Interviewer: What is the starting design, and how does it sit on its target, the small subunit of a Streptomycetaceae nitrite reductase (NAD(P)H)?

The target sequence is: MTAPTAPARTLVEIHDGTTWVPVVAYEELTPGRGVPVLLGTEQIALYRDTAGRLYALDHRDPFSGAYVMARGLLGSRAGVPVVASPMYKQAFDLRTGECLDEEGGPEGTSARLRVWPVRTGPGPGPGPA

The starting design is: VH: QVQLQESGPGLVKPSETLSLTCTVSGFSVSDYNLHWVRQAPGKGLEWLGVILYLGDTRYNTPFTSRLTISVDTSKNQFSLKLSSVTAADTAVYYCARAEGPVMAHWGQGTLVTVSS VL: EIVLTQSPDFQSVTPKEKVTITCRASQSVLNRLHWYQQKPDQSPKLLIKHASTLQSGIPSRFSGSGSGTDFTLTINSLEAEDAATYYCQQDYNGRNTFGQGTKLEIK

Designer: It is an antibody Fv, with each chain numbered sequentially. All structures and outcomes here are computed, with no measured affinities behind them.

Heavy-chain CDR-H2 covers target L73, P86 and M87 and forms a salt bridge with target R71. Heavy-chain P101 and light-chain D91 meet target Y88, while the light-chain loops also reach target F63, S64, A66 and P106. This design is our first reference.

Interviewer: What happens with light-chain L30→K and N93→S?

Designer: L30 rests against target P106, and N93 hydrogen-bonds to the target backbone at S64 and A66. The pair is predicted to destabilize the complex sharply. No reliable pose emerges, and neither mutation can be singled out.

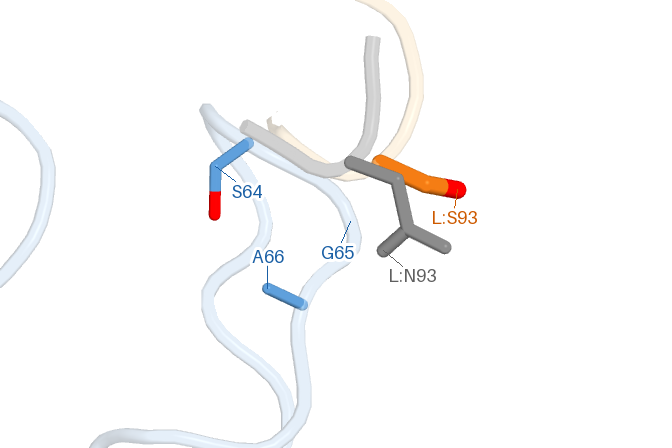
Light-chain N93→S beside target S64, G65 and A66, with the old side chain gray, the new one orange and target residues blue. Throughout, dashed lines are the polar contacts of just the one model drawn; the text follows the consensus of the predictions, so the two can differ.

Interviewer: And heavy-chain D31→E with Y53→E?

Designer: D31's backbone hydrogen-bonds to target K89. Y53 lies against target P86 and K89 and bonds to the S85 backbone. Strong destabilization is predicted, and the mutant's placement is uncertain. A carboxylate probably makes a poor substitute for a ring on this largely nonpolar patch, though D31→E may contribute.

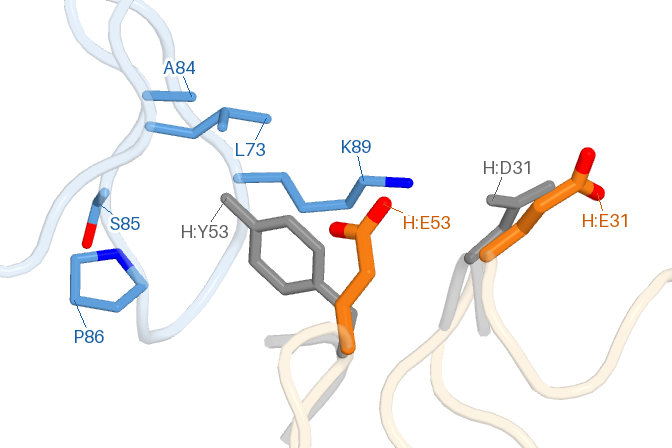
Heavy-chain Y53→E and D31→E, overlaid on the reference pose near target S85, P86 and K89.

Interviewer: What about heavy-chain Y53→I with light-chain L30→Y?

Designer: These replace the tyrosine on target S85, P86 and K89 and the leucine on target P106. The modelled complex is greatly destabilized, with no dependable pose. Isoleucine is hydrophobic but lacks a flat ring and a hydrogen-bond donor, which may matter, although the mutations' effects cannot be separated.

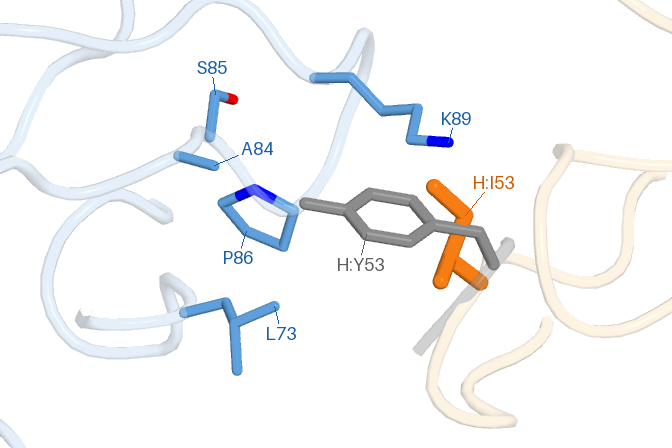
Heavy-chain Y53→I, overlaid on the reference pose near target L73, P86 and K89.

Interviewer: How do light-chain L30→G and R32→Y fare?

Designer: L30 touches target P106, and R32 hydrogen-bonds to the backbone of target F63. Together the mutations are predicted to stabilize the complex, and both enter the reference. G30 makes no lasting contact, while Y32 bonds to the target P62 backbone and lies against F63, S64 and P106. Either that packing or a more flexible loop could be responsible.

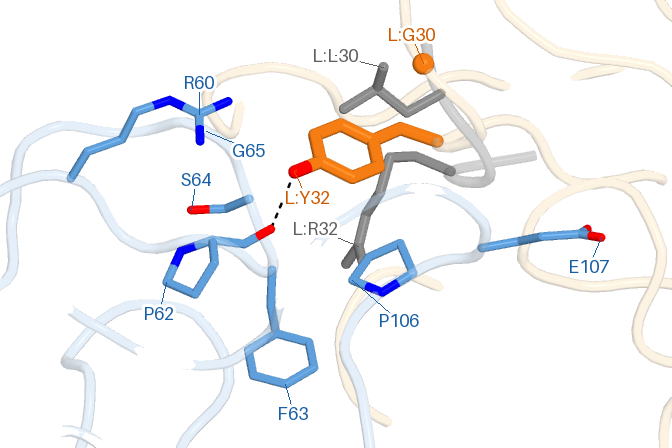
Light-chain R32→Y and L30→G beside target P62, F63, S64 and P106.

Interviewer: What does heavy-chain Y53→W do?

Designer: The tyrosine contacts target S85, P86 and K89. Tryptophan is predicted to stabilize the complex and is carried forward. It keeps those contacts, reaches target L73 and A84, and adds a hydrogen bond to the P86 backbone. Its larger ring probably fills the patch better while still offering a donor.

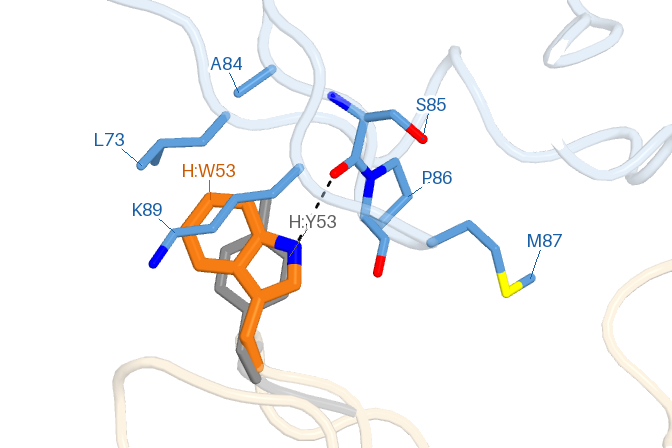
Heavy-chain Y53→W among target L73, A84, S85, P86 and K89.

Interviewer: And light-chain N96→W?

Designer: N96 has no consistent contact with the target. Predicted stability is essentially unchanged, so the reference stays. W96 reaches target M87 and Y88, but heavy-chain L52 loses its contact with M87, perhaps cancelling the gain.

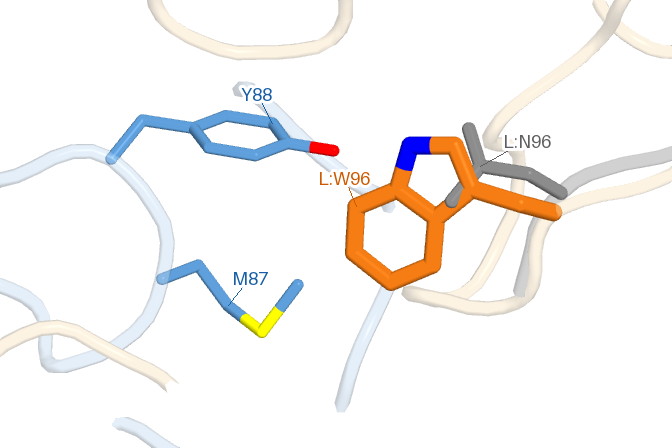
Light-chain N96→W beside target M87 and Y88.

Interviewer: What about heavy-chain W53→T?

Designer: W53 spans the target patch around L73, P86 and K89. Threonine is predicted to destabilize the complex severely. There is no trustworthy pose, but so short a side chain probably cannot cover that surface.

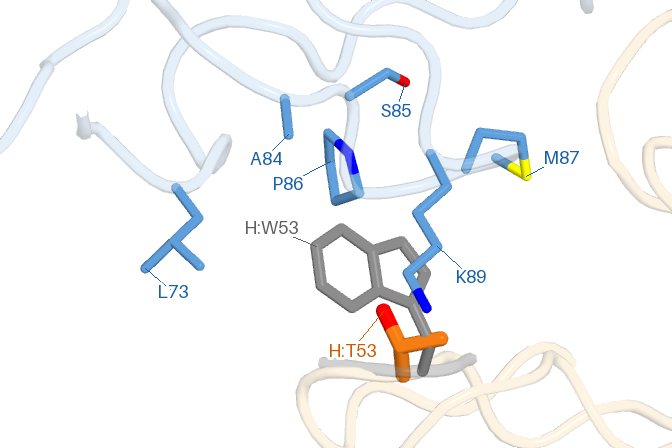
Heavy-chain W53→T, overlaid on the reference pose near target L73, P86 and K89.

Interviewer: How does heavy-chain G100→R fare?

Designer: G100, in CDR-H3, only grazes target Y88. The prediction is a large destabilization. The arginine forms a salt bridge with target D101, but light-chain D91 loses its hydrogen bond to target Y88. The added bulk may disturb the fit around that tyrosine.

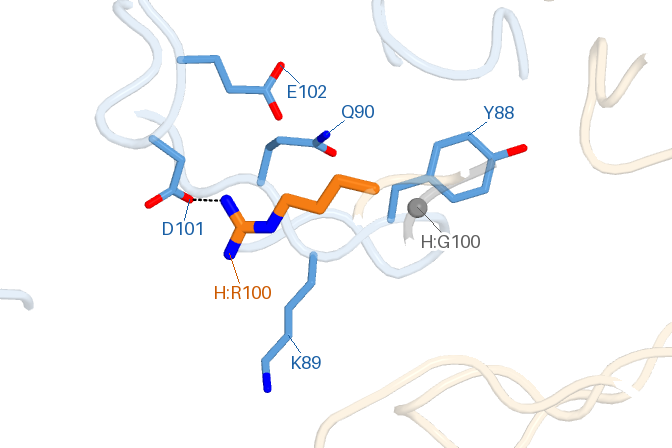
Heavy-chain G100→R near target Y88, K89 and D101.

Interviewer: What happens with light-chain Y32→R and N96→W together?

Designer: Y32 contacts target P62, F63, S64 and P106, while N96 has no steady partner. This mutant is predicted to stabilize the complex and becomes the reference. R32 bonds to the target backbone at P62 and F63 and forms a salt bridge with E107, despite the target's positive R60 nearby. W96 meets target M87 and Y88. Since W96 alone changes little, arginine seems to supply the gain, at least alongside it.

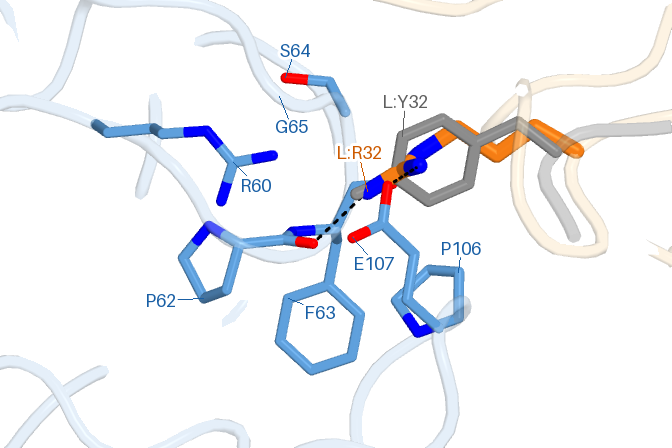
Light-chain Y32→R among target R60, P62, F63 and E107.

Interviewer: And heavy-chain L52→F with D56→G?

Designer: L52 sits on target M87, and D56 pairs with target R71. The mutations are predicted to destabilize the complex markedly. F52 still touches M87, but the salt bridge disappears, and light-chain R32 loses its hydrogen bond to target F63 and its packing against E107. The missing charge is a plausible cause, though the bulkier ring may also matter.

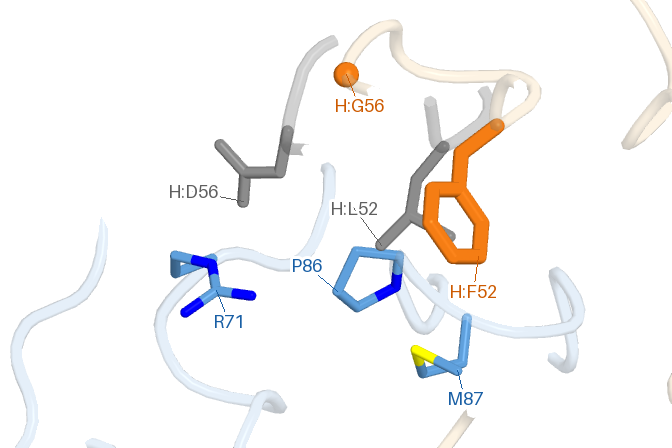
Heavy-chain L52→F and D56→G beside target R71, P86 and M87.

Interviewer: What about heavy-chain W53→V with light-chain R32→I?

Designer: W53 covers the target's P86 patch, and R32 engages target P62, F63 and E107. Severe destabilization is predicted, without a credible pose. Neither branched replacement can form side-chain hydrogen bonds, and either could account for the loss.

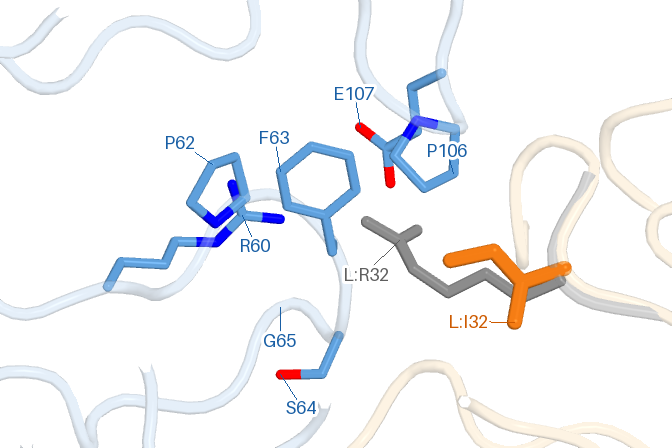
Light-chain R32→I, overlaid on the reference pose near target P62, F63 and E107.

Interviewer: How do heavy-chain R58→F and light-chain N31→T fare?

Designer: R58 only brushes target A66, V68 and M87. N31 touches target P106 and hydrogen-bonds to its backbone. The pair is predicted to stabilize the complex, and both join the reference. F58 settles against target M87, T31 touches P106 without those bonds, and light-chain Y92 gains contact with target G65. A phenyl ring may suit the methionine better than a charged group does, but neither mutation can be credited alone.

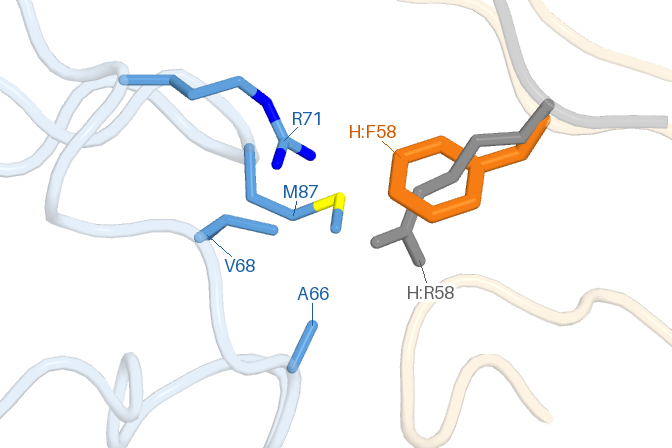
Heavy-chain R58→F beside target A66, V68, R71 and M87.

Interviewer: And heavy-chain L52→W with L54→H?

Designer: L52 touches target M87, and L54 nestles against target G72, L73 and P86. The computed complex is heavily destabilized, with no well-defined pose. Crowding at position 52 or polarity at 54 could be responsible.

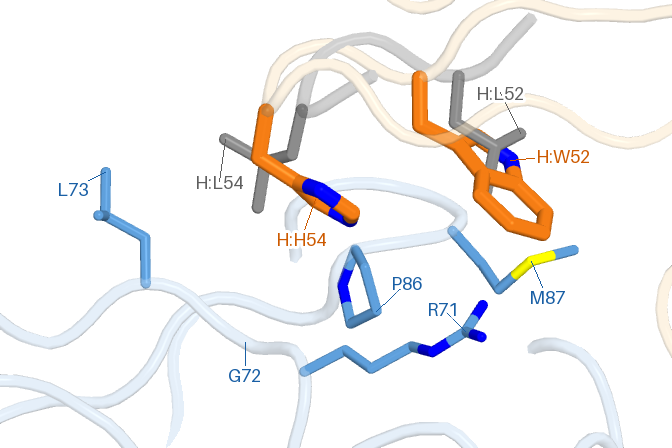
Heavy-chain L54→H and L52→W near target G72, L73, P86 and M87.

Interviewer: What does light-chain R32→Y do by itself?

Designer: In this reference, R32 bonds to the target backbone at P62 and F63, close to R60. Tyrosine is predicted to destabilize the complex strongly, so the arginine stays. Y32 keeps those bonds and adds packing against target F63, S64 and P106, so the contacts do not explain the result. The earlier gain with Y32 may come from light-chain L30→G, or depend on different neighbours.

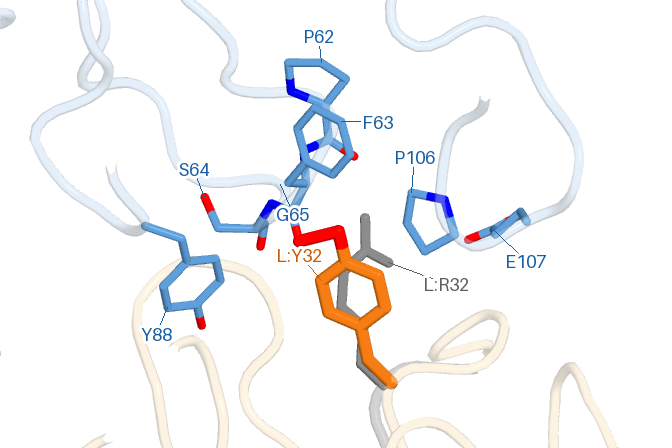
Light-chain R32→Y beside target P62, F63, S64 and P106.

Interviewer: What about heavy-chain F58→M with light-chain G94→I?

Designer: F58 rests on target M87, while G94 skims target A66 and M87. The pair is predicted to destabilize the complex greatly. I94 presses against both target residues, but M58 scarcely reaches the target, and light-chain Y92 loses target G65. Losing the ring or crowding CDR-L3 might explain it.

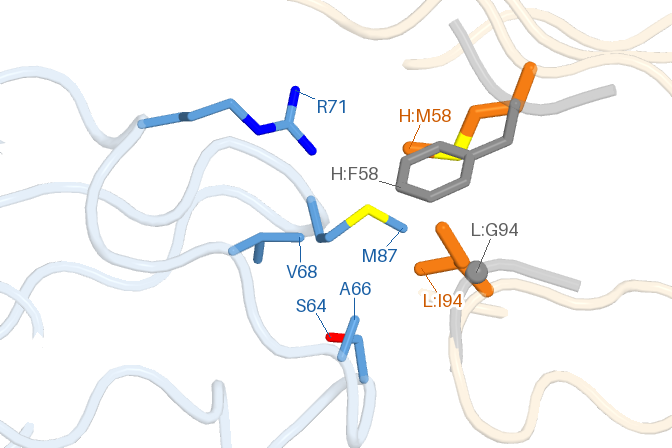
Light-chain G94→I and heavy-chain F58→M near target A66, R71 and M87.

Interviewer: And heavy-chain L54→D?

Designer: L54 lies against target G72, L73 and P86. Aspartate is predicted to destabilize the complex sharply, leaving the pose unresolved. Burying a charge on this nonpolar surface is probably costly.

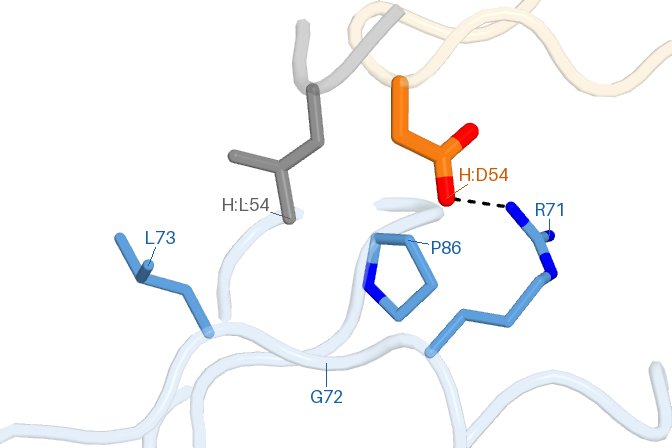
Heavy-chain L54→D near target R71, G72, L73 and P86.

Interviewer: Which design comes out best?

Designer: The current reference does: VH: QVQLQESGPGLVKPSETLSLTCTVSGFSVSDYNLHWVRQAPGKGLEWLGVILWLGDTFYNTPFTSRLTISVDTSKNQFSLKLSSVTAADTAVYYCARAEGPVMAHWGQGTLVTVSS VL: EIVLTQSPDFQSVTPKEKVTITCRASQSVGTRLHWYQQKPDQSPKLLIKHASTLQSGIPSRFSGSGSGTDFTLTINSLEAEDAATYYCQQDYNGRWTFGQGTKLEIK

It carries heavy-chain Y53→W and R58→F with light-chain L30→G, N31→T and N96→W. Together these are predicted to stabilize the complex greatly relative to the start, and the interface is modelled with confidence.

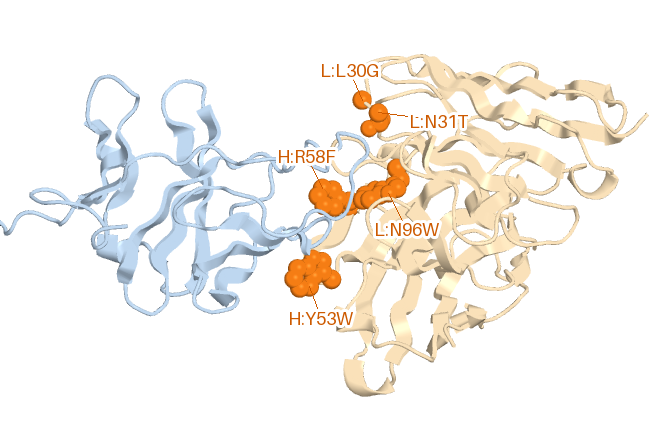
The whole final complex, with the target pale blue, the binder pale orange and side chains that differ from the start as orange spheres.

Interviewer: What does this target want from a binder?

Designer: The predictions favor nonpolar cover over target L73, P86 and M87: tryptophan at heavy-chain 53, supported by leucines at 52 and 54 and phenylalanine at 58. They favor keeping heavy-chain D56 opposite target R71, light-chain R32 and N93 along the target backbone from P62 to S64, and light-chain D91 and W96 at target Y88. They argue against small or acidic residues at heavy-chain 53, an acid at heavy-chain 54 and arginine at heavy-chain 100. Extra contacts alone do not assure a predicted gain, especially when they displace existing ones.